# Designing a minibinder against a Strongyloidea RGS domain-containing protein

The target is an RGS domain-containing protein from Strongyloidea, possibly a single domain of it: MKNKLGQKYFAEFLKGEYSDENILFWQACEELKREKNAEKIEEKARIIYEDFISILSPKEVSLDSRVREIVNTNMSRPSSATFDEAQNQIYTLMQRDSYPR

The starting minibinder: PSVMEKLAPYMSFHQRREMKMMFISLFKESGGKGTFEEFANESLYEYYKKYGNKYKIPEKHKRALARVLWDALKARQ

Predicted starting complex, target first:
């Protein structure tokens, strides 16, 4: 069995990386992928960015700098795929950090 | 790496968010007046008052957070 250091690391990791904003971000990205109207795509992408990507947001998700740069580049011409890299990173984080359920 | 990634070895996500929101609050209290150096120094002072040296974060990373927040907040004024 892992010692108390391992348990402490796991608890801190869950508290820091597994939160409501991750789930909400993922869901917003899924909704964006289903959107077909270009004007609505741009509108939804801007809302997602302000709510989850902007460093000023209290709901900012934790992204690697490379992934954040990809998102920032995509915002010059948003599409339904604007957040795909970020969504994948967040999904992987949520998936790996659900142990044990 | 982003400033939040540079802070990750020192603080959990929740702790980093708490520090970020404190710096943002300080900017808002000032109305965005003054210089970046004044904002950075006030932010580091309030950080020290709250946390001391508990997390052992290099000052350059804390200043980098203040810079990113300053630039973002000034752009929205």
């Amino acid at each position: 069995m892992k010692n108390k250091l391992g348990q402490k690391y796991f608890a801190e990791f869950l508290k820091g990386e597994y939160s409501d904003e991750n789930i909400l971000f993922w869901q917003a990205c899924e909704e964006l992928k289903r959107e077909k109207n270009a004007e609505k795509i741009e509108e939804k992408a801007r809302i997602i960015y302000e709510d989850f990507i902007s460093i000023l947001s209290p709901k900012e998700v934790s992204l690697d700098s490379r992934v954040r740069e990809i998102v920032n580049t995509n915002m010059s011409r948003p599409s339904s795929a604007t957040f795909d890299e970020a969504q994948n990173q967040i999904y992987t984080l949520m998936q790996r950090d659900s142990y044990p359920r | 790496p982003s400033v939040m990634e540079k802070l990750a070895p020192y603080m959990s996500f929740h702790q980093r968010r708490e520090m970020k929101m404190m710096f943002i609050s300080l900017f808002k209290e000032s109305g965005g007046k003054g210089t970046f150096e004044e904002f950075a120094n006030e932010s580091l002072y309030e950080y020290y008052k709250k946390y001391g040296n508990k997390y052992k974060i290099p000052e350059k990373h804390k200043r980098a957070l203040a810079r990113v927040l300053w630039d973002a907040l000034k752009a929205r004024q």

All structures and outcomes here are computed predictions of the interface, with no experiment behind them.

## Binder helix 2 and the other helices

Step 1 makes the swap K20Y in binder helix 2. It underperforms in silico against the reference, meaning the best design so far, which for now is the starting one. A flexible cation gives way to an aromatic ring, but neither design is reliably placed on the target, so no contact explains the result.

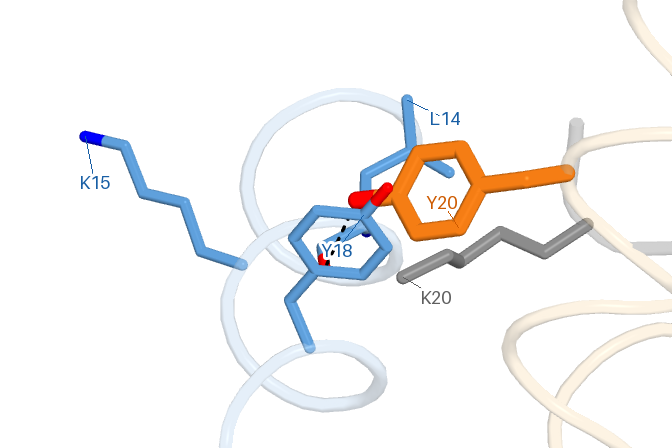
K20Y near target L14, K15 and Y18, with the old binder overlaid on the new pose, the old side chain gray, the new one orange and target residues blue. Throughout, dashed lines are the polar contacts of just the one model drawn; the description keeps to bonds found in a majority of the models.

Step 2 combines E5D in helix 1 with R17L in helix 2, and predicted affinity is lower. One swap shortens an acidic side chain, and the other trades a positive charge for a hydrocarbon. The binding mode remains uncertain, and their effects cannot be separated.

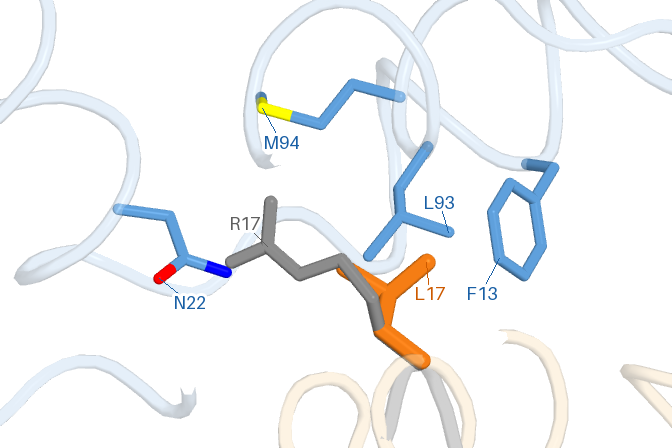
R17L with target F13, N22, L93 and M94, the old binder overlaid on the new pose.

Step 3 pairs F13K in helix 2 with L69M in helix 4, for a predicted loss. An aromatic ring becomes a long amine, while a branched hydrophobe becomes a more flexible one. There is no dependable model of the complex to show which matters.

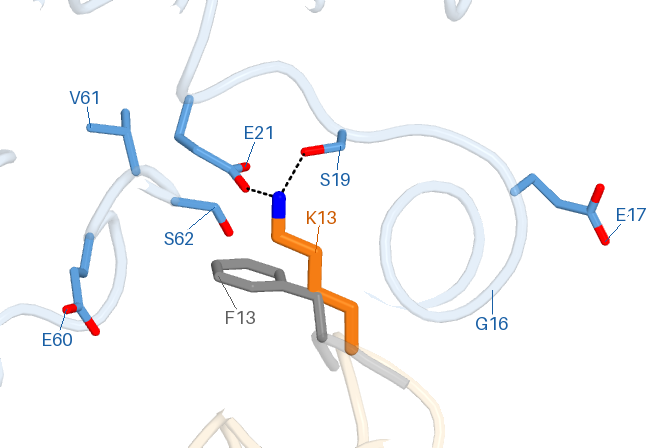
F13K among target residues including E17, E21, E60 and V61.

## Binder helix 4 and the N-terminal side

Step 4 puts L69R and L73V into helix 4, and the variant is predicted to bind more weakly. Adding a charge and shortening a leucine one turn away erodes a hydrophobic patch. That may be the cost, although no trustworthy contacts confirm it.

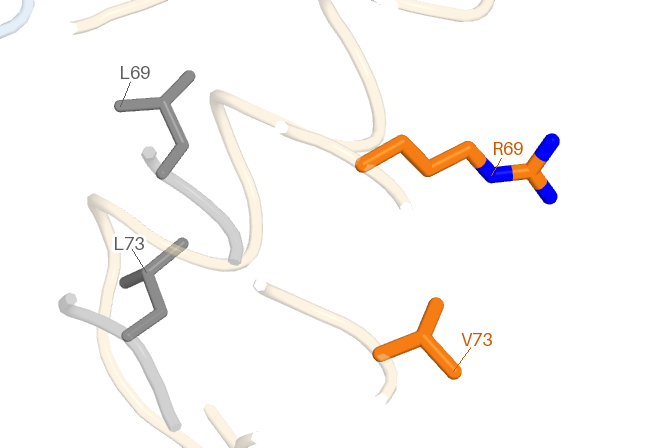
L69R and L73V, the old binder overlaid on the new pose, with no target residue close enough to draw.

Step 5, F13H in helix 2 with L65K in helix 4, is inferior by the score. Both swaps make hydrophobic positions more polar, and the binder still has no settled position on the target.

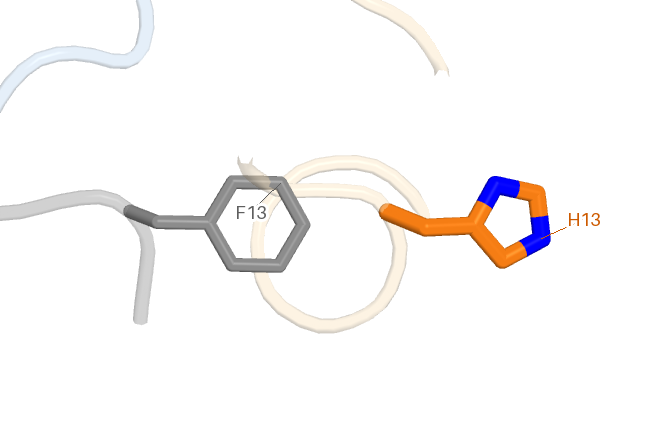
F13H, the old binder overlaid on the new pose, with no target residue in range.

Step 6 brings E5N to helix 1 and R76F to helix 4, and predicted affinity falls. Each swap removes a charge, leaving an amide and an aromatic ring respectively. The docking is too uncertain to blame either.

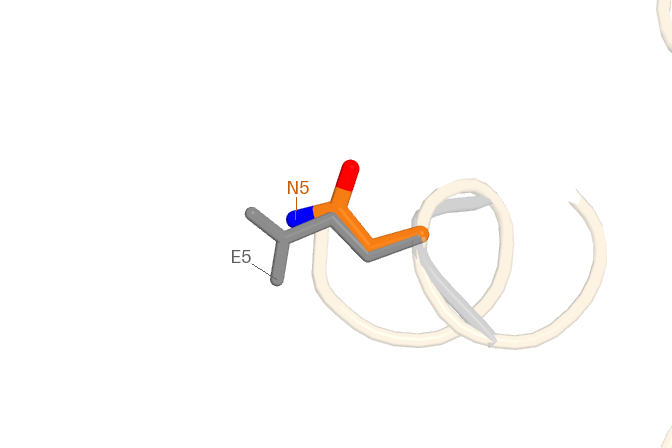
E5N, the old binder overlaid on the new pose, with no target residue nearby.

Step 7 joins P1Y in the binder's N-terminal loop to R76N in helix 4, and predicted affinity is about the same. The swaps might each matter little or might cancel, and without a credible pose we cannot tell. Neither is kept.

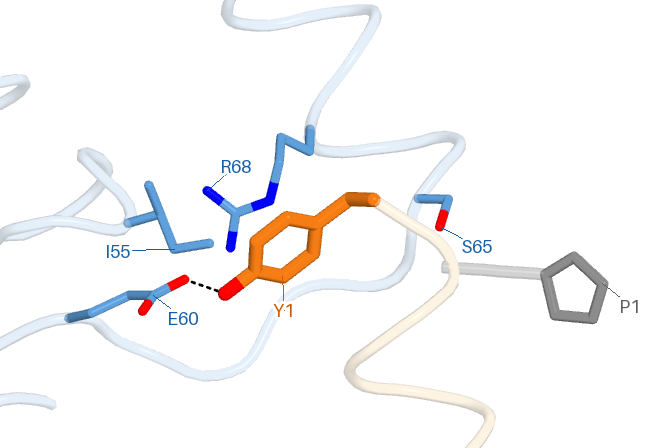
P1Y with target I55, E60, S65 and R68, the old binder overlaid on the new pose.

Step 8, with L69I and A72L in helix 4, underperforms in silico. Both positions stay hydrophobic while their branching and bulk change. Shape may therefore matter here, but the models offer no firm contacts to support that reading.

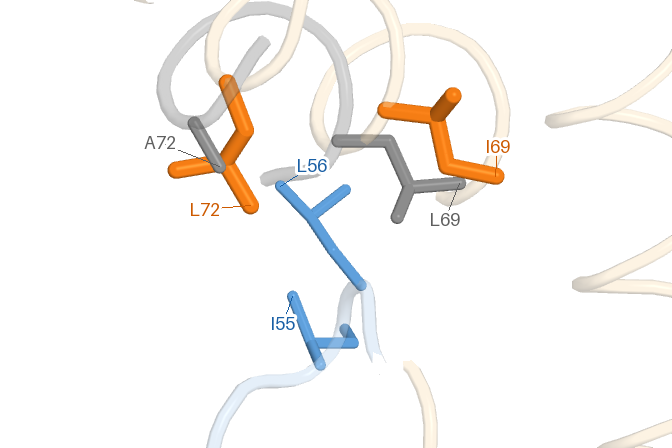
A72L and L69I beside target I55 and L56.

## Binder helices 1 and 2 and the adjoining loop

Step 9 makes R17Y alone in helix 2, giving a predicted loss. Placement is again unresolved. Together with the leucine of step 2, the result suggests that arginine's charge or reach is useful at binder position 17.

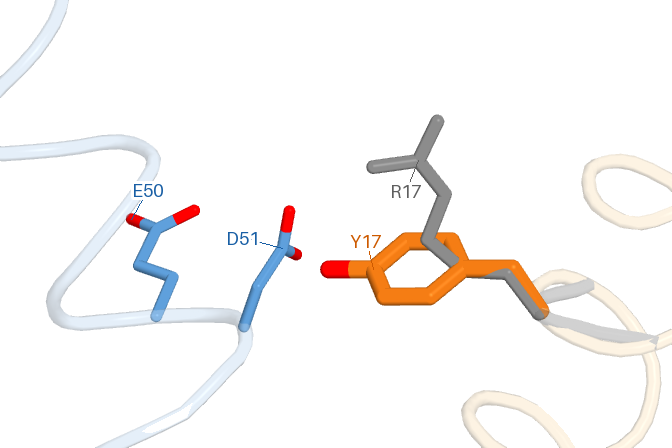
R17Y with target E50 and D51, the old binder overlaid on the new pose.

Step 10 introduces F13N and I24W, both in helix 2, and is inferior by the score. One site loses a ring and the other gains a large one, with no reliable geometry to interpret. The starting design remains the reference.

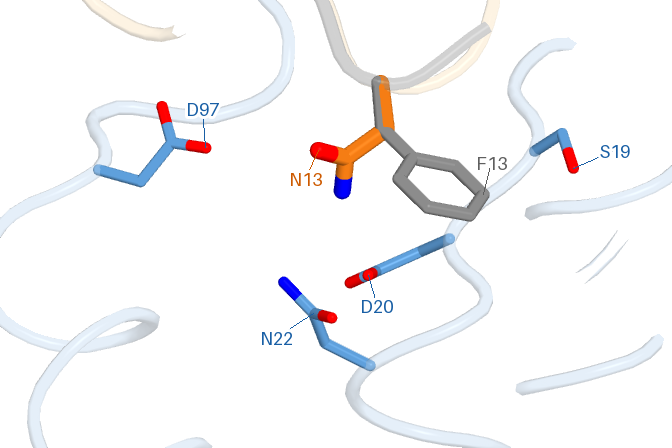
F13N with target S19, D20, N22 and D97, the old binder overlaid on the new pose.

Step 11 pairs M4N in helix 1 with F13K in helix 2, and predicted affinity is higher. Whereas the design with M4 and F13 has no well-defined binding mode, this one does. Binder N4 hydrogen-bonds to target E60, and binder K13 forms a salt bridge with target E21 and a hydrogen bond to the backbone of target E60.

An amide and an amine can donate hydrogen bonds to this acidic patch, which methionine and phenylalanine side chains cannot. Yet F13K is also part of the predicted loss in step 3, so lysine may need N4 beside it, or L69M may mask its benefit there. Credit goes to the pair, and both swaps enter the reference.

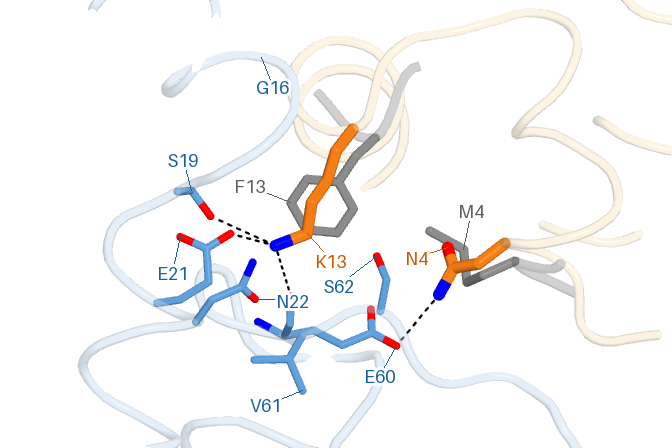
F13K and M4N among target residues including E21, E60, V61 and S62.

Step 12 makes S2N in the N-terminal loop, and the design is predicted to bind more tightly. Binder S2 only grazes target L63 and S65. N2 hydrogen-bonds to the backbone of target L63, while its own backbone bonds to target S65. The longer amide probably reaches a partner that serine's short hydroxyl cannot. This swap is tested alone, so it earns the credit, and it is carried forward.

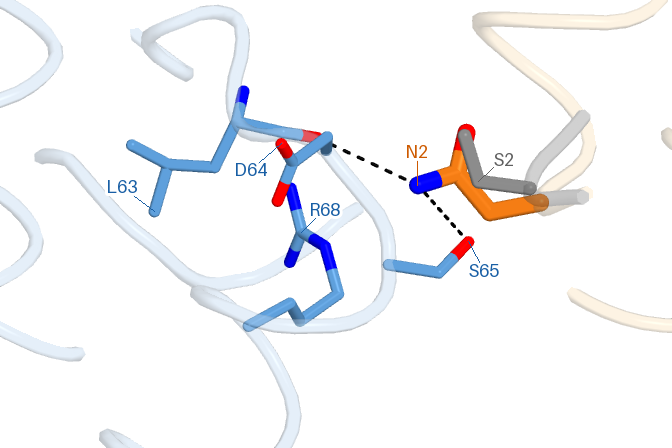
S2N beside target L63, D64, S65 and R68.

Step 13 combines the reversal N2S with M22F in helix 2, and it underperforms in silico. The hydrogen bonds from binder position 2 to target L63 and S65 give way to a faint touch on S65. Neither residue at binder position 22 engages the target consistently. The reversal is the likelier cause, though an effect of phenylalanine on the binder's fold is not excluded.

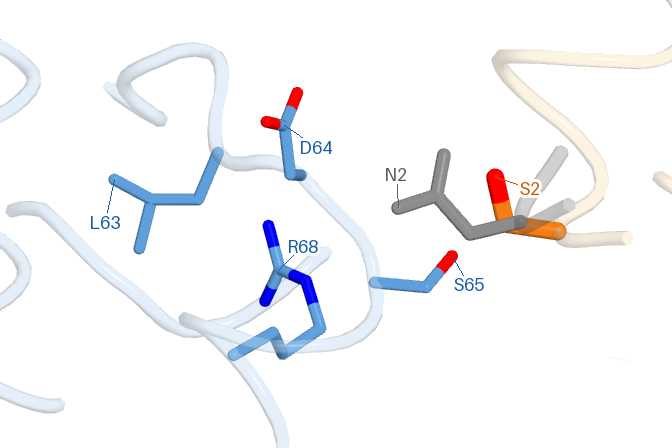
N2S beside target L63, D64, S65 and R68.

Step 14 makes E5A in helix 1 and K13E in helix 2, and predicted affinity is far lower. In the reference, binder E5 rests against target D64 and hydrogen-bonds to target S65, while binder K13 links target E21 and the E60 backbone. The variant can no longer be docked with confidence. Alanine has no side-chain hydrogen bond to offer, and glutamate at position 13 would probably be repelled by the target's acids. Either swap, or both, could be responsible.

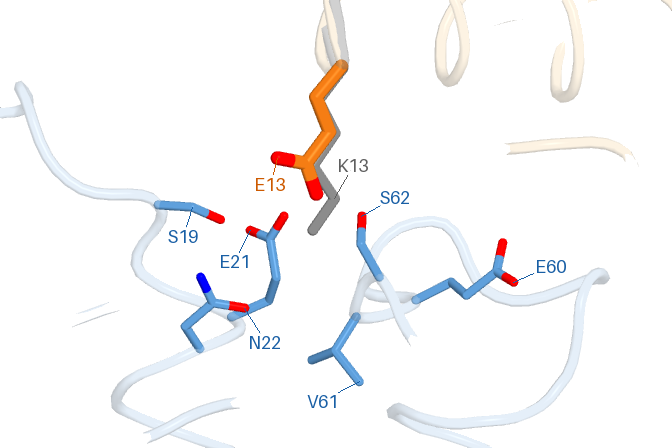
K13E with target residues including E21, E60 and V61, the variant overlaid on the earlier design's pose.

Step 15 couples K13T with R76M in helix 4, for a large predicted loss. In the reference, binder R76 forms a salt bridge with target E50 and lies against target L56. Methionine cannot make that ion pair, nor can threonine replace the one between binder K13 and target E21, and the pose becomes uncertain. Removing positive charges from separate parts of the interface plausibly explains the size of the drop, though their shares are unknown.

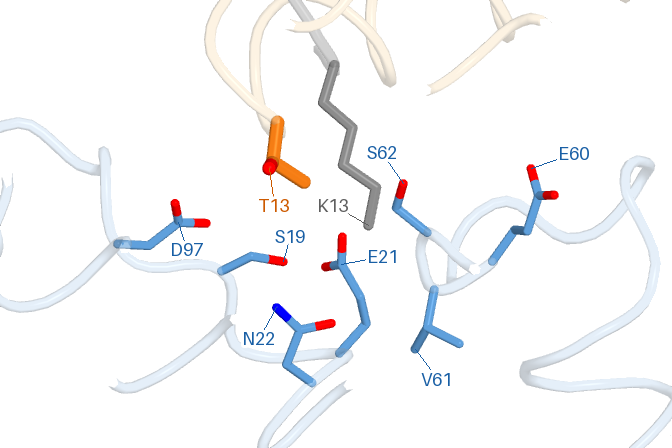
K13T among target residues including E21, N22, E60 and V61.

## The binder's N-terminal loop and helix surfaces

Step 16 tries N2S with A66M in helix 4 and is inferior by the score. Binder S2 leans on target S65 but lacks the hydrogen bonds that N2 makes to target L63 and S65. Binder position 66 has no lasting target contact before or after. As in step 13, the evidence points toward the missing asparagine.

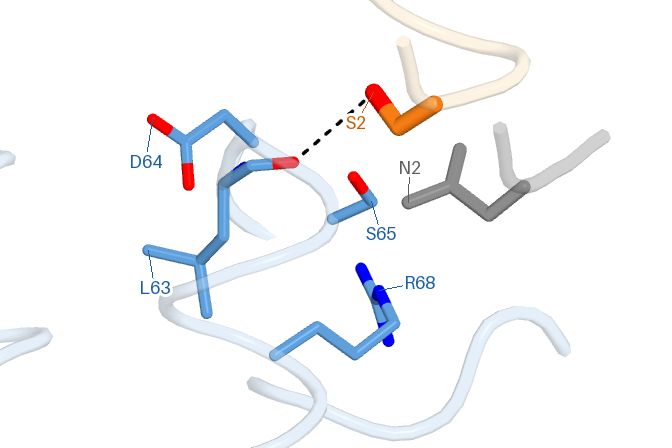
N2S with target L63, D64, S65 and R68.

Step 17 tests P1Y alone, and the variant is predicted to bind more weakly. Binder P1 just brushes target S65, and Y1 finds no stable partner. Its neighbors also suffer: binder N2 loses its backbone hydrogen bond to target S65, and binder E5 loses both its packing against target D64 and its bond to S65.

Replacing the rigid proline may unsettle this segment. That would fit the neutral result of step 7, where the reference has no defined interface to disturb, although R76N complicates the comparison. The step 12 design remains the reference.

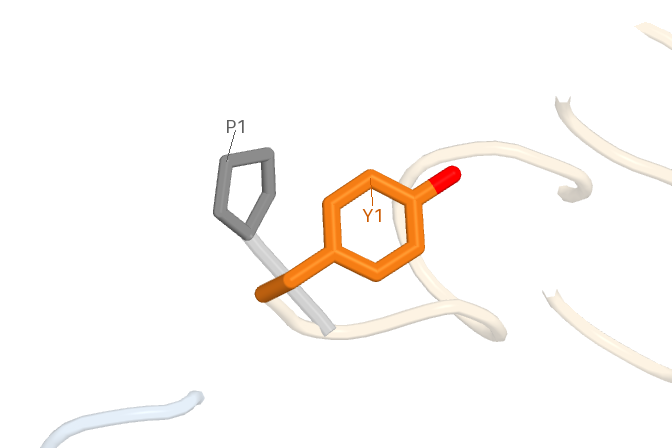
P1Y, the old binder overlaid on the new pose, with no target residue close enough to draw.

Step 18 combines H14R in helix 2 with N41D in helix 3, and it outperforms the reference in silico. Neither position holds a persistent contact with the target in either design, and binder R17 even loses a hydrogen bond to the backbone of target P58. The contacts do not explain this predicted gain. Both swaps are carried forward.

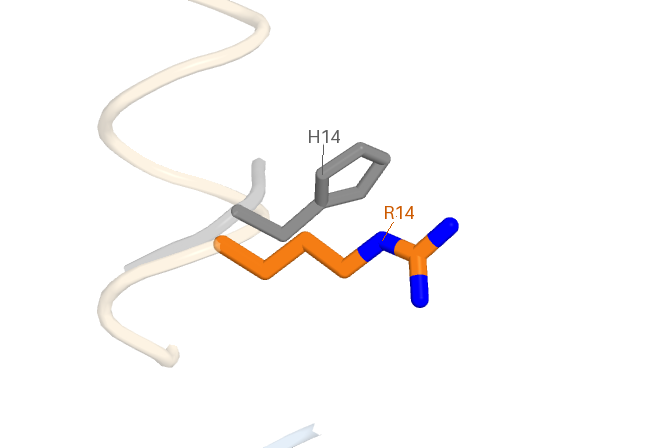
H14R, with no target residue near enough to show.

Step 19 makes A8E in helix 1 and A64S in helix 4, and the result is superior by the score. Neither the alanines nor their polar replacements engage the target steadily. An indirect effect on the binder's surface or conformation is possible, but the contacts give no answer. Both swaps join the reference.

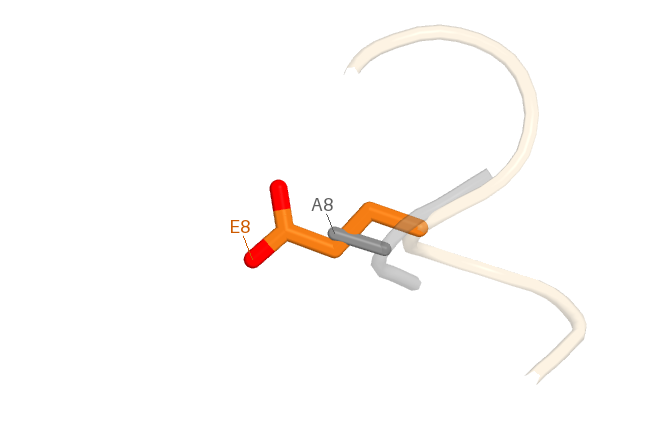
A8E, with no target residue in range.

## The interface as a whole

The best design overall comes from step 19 and carries S2N, M4N, A8E, F13K, H14R, N41D and A64S: PNVNEKLEPYMSKRQRREMKMMFISLFKESGGKGTFEEFADESLYEYYKKYGNKYKIPEKHKRSLARVLWDALKARQ

It is far superior to the start by the score, and its interface is modelled with confidence.

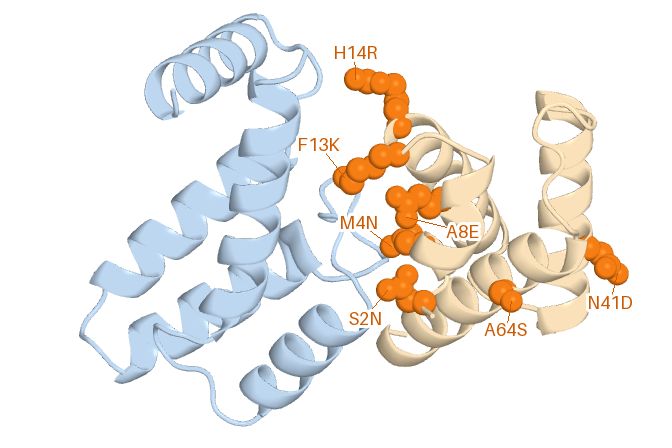
The whole final complex, with the target pale blue, the binder pale orange and side chains that differ from the start as orange spheres.

The predictions favor long, positively charged side chains opposite the target's glutamates. Binder K13 and R17 form salt bridges with target E21, binder K20 with target E60, and binder R76 with target E50. These residues also pack against target V61, P58, I55 and L56, respectively. The lysines reach the target's main chain as well, K13 at E60 and K20 at I55 and S57.

Near the binder's N-terminus, the models prefer polar side chains that can hydrogen-bond. Binder N4 bonds to target E60, and binder E5 packs against target D64 while bonding to S65. In the final model, binder N2 engages target S65 through both backbone and side chain, rather than the backbone of target L63 as earlier. Asparagine at position 2 is the only favorable swap isolated by a step of its own.

Around the target's loop from I55 to P58, the favored surface is hydrophobic. Binder V68 and L69 meet target I55, binder I24, A72 and L73 surround target L56, and binder M21 covers target P58. All are inherited from the start. Every variant that alters one of them underperforms in silico, though always with a second swap and before a pose is defined.

The predictions therefore argue against removing or reversing the positive charges at binder positions 13, 17, 20 and 76, against tyrosine at position 1, and against serine at position 2. More tentatively, they favor keeping binder E5 and avoiding added charge or bulk in the patch facing target I55 and L56.